# Nanobody variants against a putative pre-16S rRNA nuclease

Target, a putative pre-16S rRNA nuclease from Bacteriovoracales (possibly one domain of it): MNSPLPFHLETILAIDFGTKVTGIATYTPGSDPFPLLADRIINKGREQLIQAILERCEAEGVVHVVLGVPYLLDGKSSSMTEKVLKFGEQLKQAGVESLFFQDETLTTKEAEDRMLSSPRFNFKIDLKLIDSLSASIILEDFLSEKGHSF

Starting nanobody (VHH), 123 residues: QVQLVESGGGLVQAGGSLRLSCAASESTVSRYNMGWFRQAPGPEREFVATINSKRGRTYYRNSVKGRFTISRDNAKNTVYLQMNNMKPEDTAVYYCAASGLGWSIVEKNYDYWGQGTQVTVSS

Folding the sequences together gives this model.
């Protein structure tokens, strides 16, 4: 007998935070076969970005938010690490009731590698989708650590 | 089946130090994201510090950053909270918590909780 899927029928939204562009992806275990590349948000200010995320969470019935946290290759924090962790606290304060941090070291490189090896992306980096694909990889990694297979 | 037991609480003078321990059942500290929360008289527990299972990443409530240090010893299956330069506002019941769901600063994302240990900081 297989264990239930982690977060079964609870929609998850993953965030690849960027100071200029933020990518998002969603996934509902037990309903979606794969993470959905949901959107990219042009960051025009912290309050605008938070409101855009909250609006998407309401529209999609999101239960859990996963925020990718970038670290340097040697495992040390960077200024970007600190900005992202602070952003997570701001999301909690703005009303996100379930928030997780996920290590995203090299997630952008993985997204690029996937595009370069995929006929779906014509073997080229698609700048319109790279941020959303990065967010989907964050979501995949989060769930894989809980035993989910895609 | 995850069981958490805090110890090391007590009375300390302002400016002093105290170290809390959280003894966990089998392999919990290496497998679960661990956190410390505290509750002063009032309605809510507040986040204090967390350490994730994968790489031992830490995060701190801003008011304790630089004064408190979370650490773990996987061999002893124990998580610690070293509290330095303590202030009267640190007075609270301190709780150890574990999450199998993920690394979080949000109370509701922690599945397992200890019974708490009282820390009192006198002027």
């Amino acid at each position: 007998m297989n264990s239930p899927l982690p977060f079964h029928l609870e929609t998850i939204l993953a965030i690849d935070f960027g100071t200029k562009v933020t990518g998002i992806a969603t996934y509902t275990p037990g309903s979606d076969p794969f993470p959905l590349l949901a959107d990219r948000i042009i960051n025009k200010g912290r309050e605008q970005l938070i409101q855009a995320i909250l609006e998407r969470c309401e529209a999609e019935g999101v239960v859990h938010v996963v925020l990718g946290v970038p670290y340097l290759l040697d495992g040390k924090s960077s200024s970007m690490t600190e900005k992202v962790l602070k952003f997570g606290e701001q999301l909690k304060q703005a009303g996100v009731e379930s928030l997780f941090f996920q290590d995203e070291t090299l997630t952008t490189k993985e997204a690029e590698d996937r595009m370069l090896s995929s006929p779906r992306f014509n073997f080229k980096i698609d700048l319109k989708l790279i941020d959303s694909l990065s967010a989907s990889i964050i979501l995949e990694d989060f769930l894989s650590e809980k035993g989910h297979s895609f | 089946q995850v069981q958490l037991v805090e110890s090391g609480g007590g009375l300390v003078q302002a400016g002093g130090s105290l170290r809390l321990s959280c003894a966990a059942s089998e392999s919990t500290v290496s497998r679960y994201n661990m956190g410390w929360f505290r509750q002063a008289p009032g309605p809510e527990r507040e986040f204090v510090a967390t350490i994730n299972s994968k790489r031992g990443r830490t995060y701190y409530r801003n008011s304790v950053k630089g004064r408190f240090t979370i650490s773990r010893d996987n061999a002893k299956n124990t998580v610690y909270l070293q509290m330095n330069n303590m202030k009267p506002e640190d007075t609270a019941v301190y709780y150890c918590a574990a999450s199998g769901l993920g690394w979080s600063i949000v109370e509701k994302n922690y599945d397992y909780w200890g019974q708490g240990t009282q820390v009192t900081v006198s002027s």

The site centers on a target strand running through Ser98, Leu99, Phe100 and Phe101 toward Asp103. Around it lie helical residues, including Leu85, Glu89, Lys92, Glu145 and Lys146, and the loop residues Phe7, Tyr71, Gly75 and Glu97. The binder's CDR3 lies along the strand, while its CDR2 reaches target Tyr71, Leu85, Asp103 and Glu145.

Numbering is sequential along each chain and follows no antibody scheme. All structures and binding effects here come from computation, and none from measurement. Every swap is in the binder, and each variant is built on and compared with the running best, initially the starting nanobody.

## p.Gly102Tyr

p.Gly102Tyr scores far below the starting design. Binder Gly102, in CDR3, only grazes target Phe100, Phe142 and Lys146, and the tyrosine variant cannot be placed reliably on the target. The loop may lack room for a ring here, or may need a backbone shape that glycine adopts most easily.

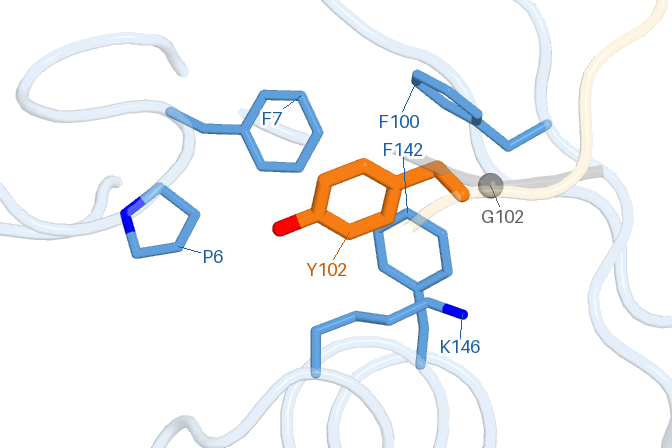
p.Gly102Tyr near target Phe100, Phe142 and Lys146, with the old residue gray, the new one orange and target residues blue. Only one of the repeated predictions is pictured each time, with dashes for its possible hydrogen bonds; the text goes by what most predictions agree on, which may be fewer bonds.

## p.Ile105Arg/p.Asn109Ser

This pair is predicted to weaken binding sharply. In CDR3, Ile105 rests against target Glu89, Lys92 and Phe101, while Asn109 hydrogen-bonds to target Ser98 and the Leu99 backbone. The variant has no dependable binding position. Arginine brings charge to a partly greasy spot and serine shortens a polar side chain, so either could be responsible.

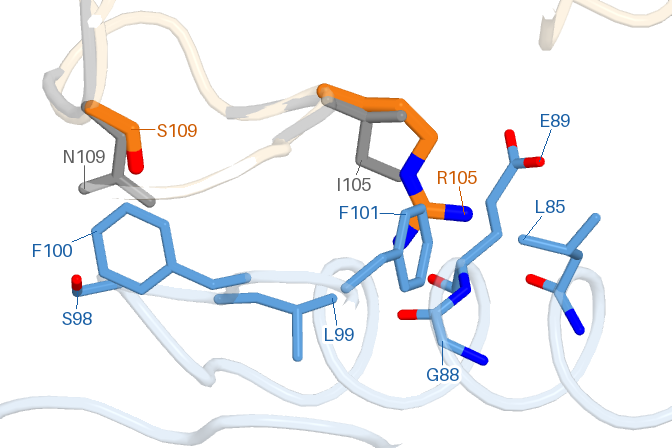
p.Ile105Arg/p.Asn109Ser laid onto the earlier design's pose, near target Glu89, Ser98, Leu99 and Phe101.

## p.Trp103Phe/p.Asn109Leu

Predicted affinity is much lower with these two CDR3 swaps. Binder Trp103 lies against target Phe101 and pairs with it backbone to backbone. Phenylalanine offers a smaller ring, and leucine cannot make the side-chain hydrogen bonds of Asn109. The modelled complex is too uncertain to show which change matters.

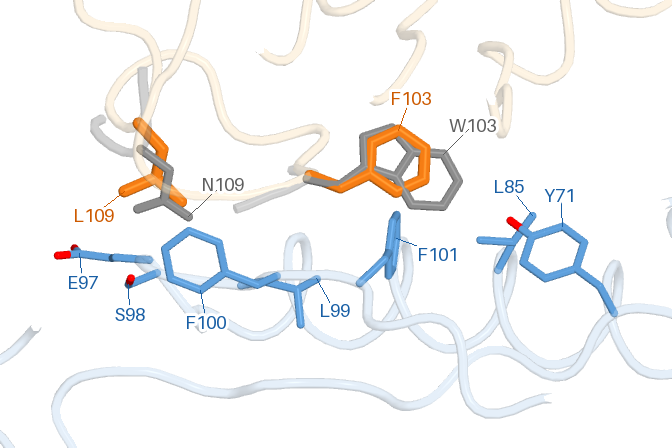
p.Trp103Phe/p.Asn109Leu beside target Ser98, Leu99, Phe100 and Phe101.

## p.Leu101Ala

p.Leu101Ala is computed to be favorable and becomes the running best. Leucine at this CDR3 position touches target Phe7 and Phe100. Alanine gives up Phe7 but keeps Phe100 and the backbone hydrogen bond to target Lys146. The contacts do not explain the gain, though they suggest that leucine's reach to Phe7 is dispensable.

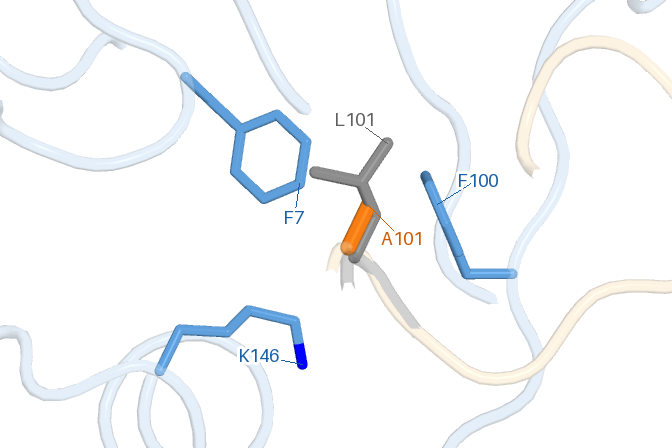
p.Leu101Ala beside target Phe7, Phe100 and Lys146.

## p.Val106Trp

This swap is expected to hurt considerably. Binder Val106 sits against target Lys92 and Leu99. Tryptophan keeps both, adds target Glu97 and Ser98, and hydrogen-bonds to the target backbone at Val96 and Glu97. However, binder Ile105 leaves target Phe101, and binder Asn109 loses its bond to the Leu99 backbone and its close fit against Ser98. The large ring seems to win its contacts by unseating its CDR3 neighbors.

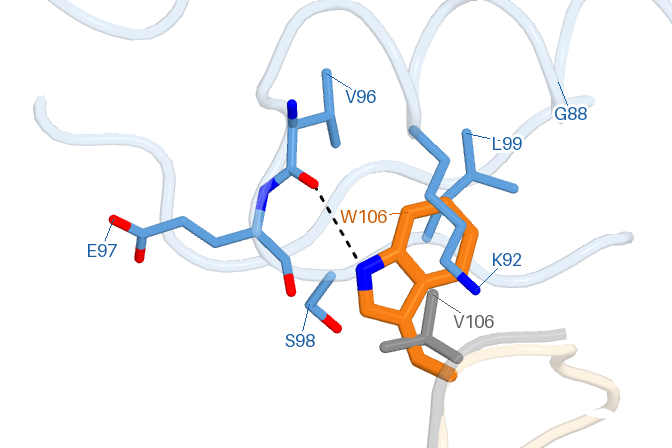
p.Val106Trp among target Lys92, Val96, Glu97, Ser98 and Leu99.

## p.Arg57Met/p.Asn109Lys

The variant scores far below the running best. Arg57, in CDR2, lies against target Tyr71 and Gly75, bonds to the Gly75 backbone and forms a salt bridge with target Asp103. Methionine lacks that charge, while lysine replaces the compact amide of binder Asn109 with a long, charged chain. No trustworthy complex emerges, and the two effects cannot be separated.

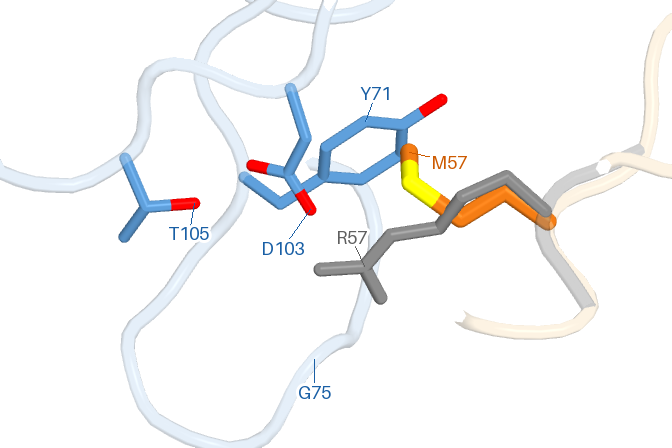
p.Arg57Met laid onto the earlier design's pose, near target Tyr71, Gly75 and Asp103.

## p.Ser104Asp/p.Val106Arg

Together these swaps are computed to be strongly unfavorable. Binder Ser104 tucks against target Phe100 and hydrogen-bonds to the Leu99 backbone, and binder Val106 adjoins target Lys92. The variant's placement is uncertain. Plausibly, aspartate is costly to bury against the strand, or arginine is too long and too positive beside the lysine.

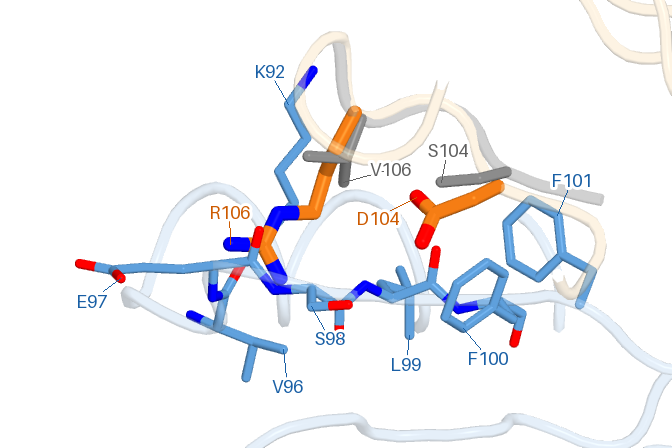
p.Ser104Asp/p.Val106Arg laid onto the earlier design's pose, near target Lys92, Leu99 and Phe100.

## p.Ser104Ile/p.Val106Trp

Predicted affinity is again far lower. Isoleucine removes the hydroxyl that binder Ser104 presents to the target's Leu99 backbone, and the variant finds no convincing position. Since p.Val106Trp is already strongly unfavorable alone, this says little about isoleucine, except that it offers no rescue.

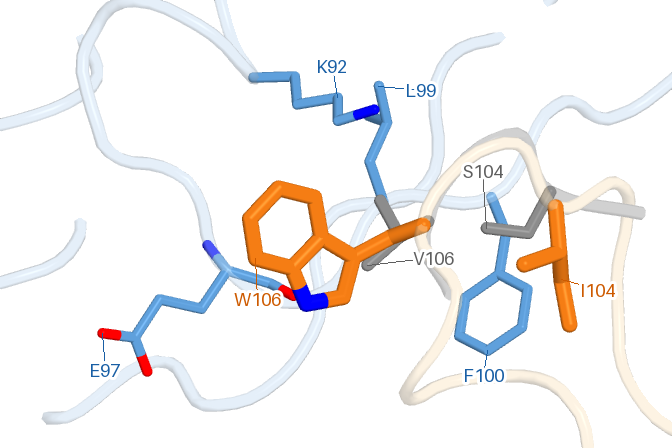
p.Ser104Ile/p.Val106Trp laid onto the earlier design's pose, near target Lys92, Glu97, Leu99 and Phe100.

## p.Tyr59Leu

p.Tyr59Leu scores about level with the running best and is not carried forward. Tyr59, in CDR2, touches target Leu85 and hydrogen-bonds to target Glu89. Leucine keeps Leu85 and trades that bond for contact with target Phe101. Binder Thr58 gains a backbone bond to target Tyr71, but binder Arg57 lets go of target Gly75, and binder Ile105 loses its backbone bond to target Lys92. The gains and losses appear to cancel.

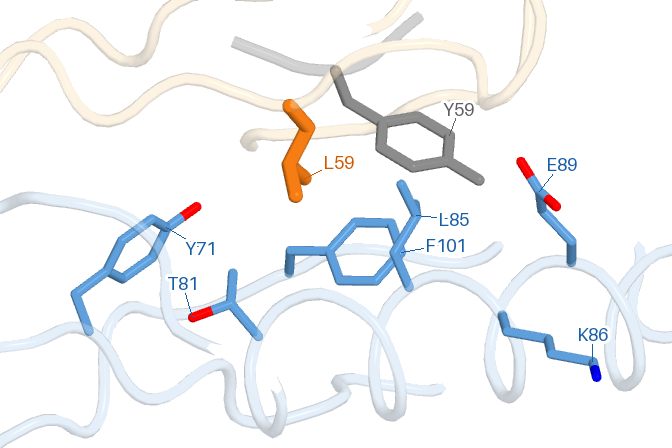
p.Tyr59Leu near target Tyr71, Leu85, Glu89 and Phe101.

## p.Ala101Asp/p.Gly102Ser

These neighboring swaps are predicted to weaken binding greatly. Binder Ala101 and Gly102 both lie by target Phe100 and Lys146, and the variant has no well-defined complex. Aspartate could in principle pair with the lysine, but it also puts a carboxylate beside an aromatic ring. Losing the glycine may be enough on its own.

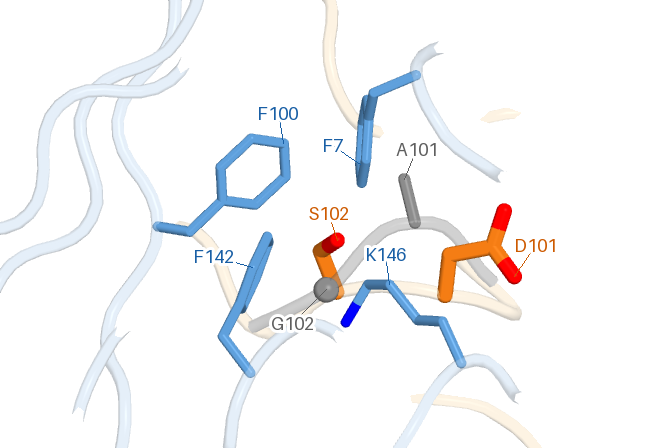
p.Ala101Asp/p.Gly102Ser near target Phe7, Phe100, Phe142 and Lys146.

## p.Arg57Met/p.Ala101Arg

Predicted affinity is higher, and both swaps enter the running best. Binder Met57 keeps target Tyr71 and Gly75, without arginine's hydrogen bond or salt bridge. Binder Arg101 loses the backbone bond to target Lys146 but reaches target Phe7 as well as Phe100; its long chain and flat, charged tip can suit aromatic surfaces.

Elsewhere, binder Arg55 gains hydrogen bonds to target Thr105 and the Leu73 backbone, and binder Trp103 meets target Tyr71, while binder Ile105 loses target Glu89 and its backbone bond to Lys92. Neither swap can take sole credit. Methionine is evidently tolerated here, which casts suspicion on Lys109 in the earlier pairing.

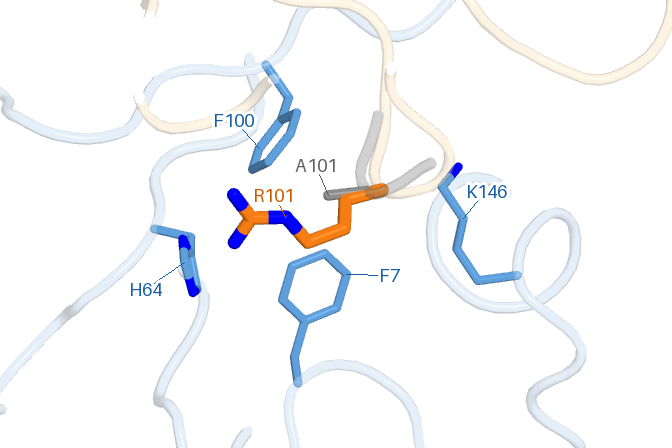
p.Ala101Arg beside target Phe7, Phe100 and Lys146.

## p.Arg55Tyr/p.Ile105Leu

This combination is expected to hurt badly. Tyrosine at CDR2 position 55 touches target Tyr71 and Gly75 and hydrogen-bonds to target Asp103, but forfeits arginine's salt bridge there and its bonds to target Leu73 and Thr105. Binder Lys54 switches from target Glu145 to Asp103. Binder Leu105 keeps target Phe101 and exchanges Lys92 for Glu89, while binder Trp103 leaves target Tyr71. The rearranged charge pairs may be costly, although the leucine could also contribute.

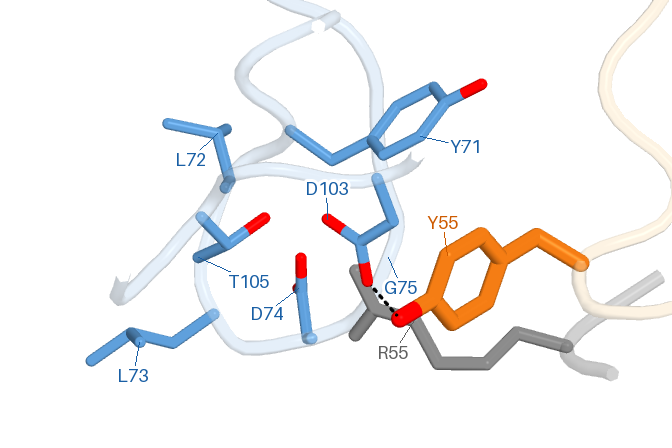
p.Arg55Tyr among target Tyr71, Leu73, Gly75, Asp103 and Thr105.

## p.Asn109Phe

p.Asn109Phe scores far below the running best. The ring lies against target Ser98 and Phe100 but cannot replace asparagine's hydrogen bonds to Ser98 and the Leu99 backbone. Binder Arg101 also loses target Phe7 and Phe100. As a lone swap, this is the clearest sign that the strand prefers a compact polar partner at binder position 109.

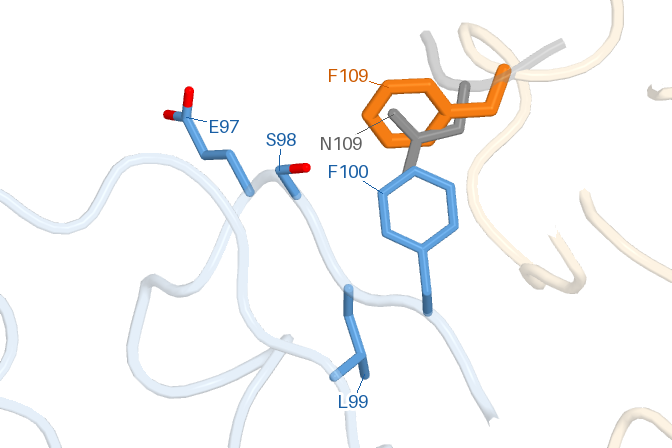
p.Asn109Phe against target Ser98, Leu99 and Phe100.

## p.Arg101Gln/p.Asn109Tyr

The pair is computed to be highly unfavorable. Binder Gln101 restores the backbone bond to target Lys146 but loses Phe7 and Phe100. Binder Tyr109 hydrogen-bonds to target His64 and Ser98 yet misses the Leu99 backbone, and binder Lys108 loses its salt bridge with target Glu97. The result fits a poor tolerance for rings at 109, though glutamine may share the blame.

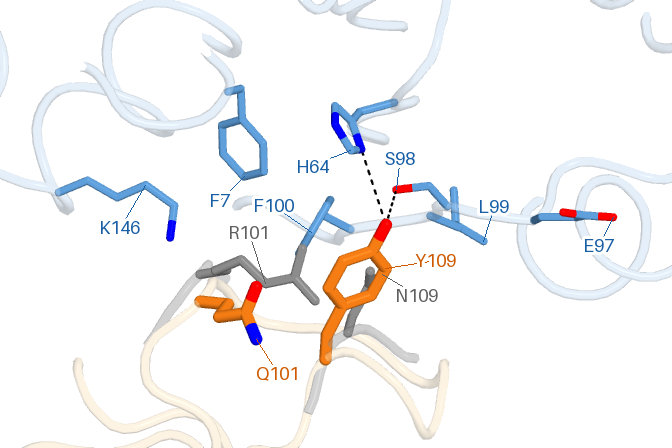
p.Arg101Gln/p.Asn109Tyr near target Phe7, His64, Ser98, Phe100 and Lys146.

## p.Asn33Asp/p.Tyr59Leu

These swaps are predicted to strengthen binding, and both join the running best. Asn33, in CDR1, has no lasting target contact, whereas aspartate just brushes target Lys146 and may add some charge attraction. Binder Leu59 again gives up target Glu89 for Phe101 while keeping Leu85.

Binder Thr58 gains its backbone bond to target Tyr71, binder Trp103 reaches target Val69, and binder Ile105 moves from target Lys92 to Leu85, suggesting a more continuous hydrophobic patch. Binder Arg55 loses its bond to target Leu73. The leucine was neutral in an earlier background, so the gain could come from aspartate, from the swaps retained since, or from their interplay.

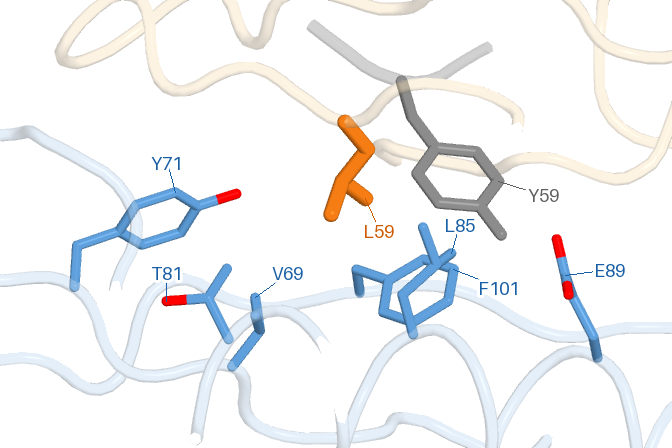
p.Tyr59Leu near target Val69, Tyr71, Leu85, Glu89 and Phe101.

## p.Arg55Gln/p.Ser104Ile

Predicted affinity is far lower with this pair. Glutamine cannot sustain binder Arg55's salt bridge with target Asp103, and isoleucine puts a branched hydrocarbon where binder Ser104 bonds to the target's Leu99 backbone. The variant cannot be positioned with any assurance, and either loss could account for that.

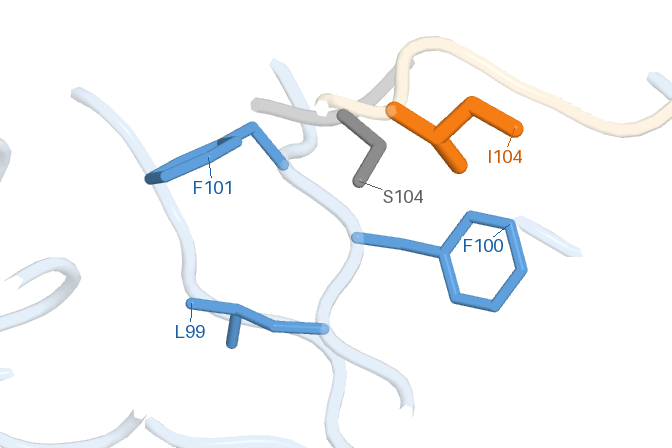
p.Ser104Ile beside target Leu99, Phe100 and Phe101.

## p.Asn52His/p.Gly102Asp

This variant scores far below the running best. Asn52, in CDR2, makes only glancing contact with target Asp103, as binder Gly102 does with target Phe100, Phe142 and Lys146. Both swaps add bulk, and the resulting complex is unresolved. The effect of histidine is unclear, but the outcome matches the other glycine replacements.

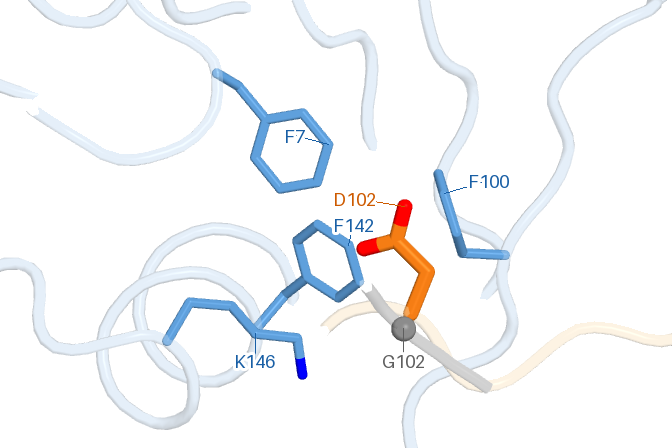
p.Gly102Asp laid onto the earlier design's pose, near target Phe100, Phe142 and Lys146.

## The final design

The best design overall carries p.Asn33Asp/p.Arg57Met/p.Tyr59Leu/p.Leu101Arg. It scores far above the start, and its interface is predicted with confidence.

Final sequence: QVQLVESGGGLVQAGGSLRLSCAASESTVSRYDMGWFRQAPGPEREFVATINSKRGMTLYRNSVKGRFTISRDNAKNTVYLQMNNMKPEDTAVYYCAASGRGWSIVEKNYDYWGQGTQVTVSS

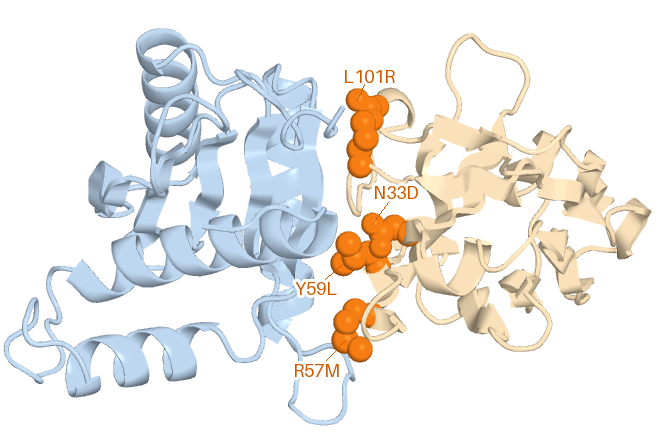
The whole final complex, with the target pale blue, the binder pale orange and side chains that differ from the start as orange spheres.

## What this target wants from a binder

The predictions favor a CDR3 that follows the target's Ser98 to Phe101 strand closely. Binder Trp103 pairs with the backbone of target Phe101, while the small polar side chains of binder Ser104 and Asn109 bond to the Leu99 backbone, with Asn109 also engaging Ser98.

Beside the strand, they favor hydrophobic side chains. Binder Leu59 and Ile105 cover target Leu85 and Phe101, binder Trp103 spans target Val69, Tyr71 and Phe101, and binder Met57 rests on target Tyr71 and Gly75. Binder position 101 is more permissive, with alanine and arginine each appearing in an improved design and each touching target Phe100.

Around the edge, positive binder residues meet target acids: Lys54 with Glu145, Arg55 with Asp103, and framework Lys65 with Glu82. Binder Asp33 may complement target Lys146, though its own contribution is unproven.

The predictions argue most directly against large rings at binder positions 102, 106 and 109, and every variant lacking Gly102 or Asn109 scores far lower. Replacing binder Arg55, Trp103, Ser104 or Ile105 also looks risky, but that evidence comes only from paired swaps. Extra contacts are not expected to help when they come at the cost of CDR3's fit along the strand.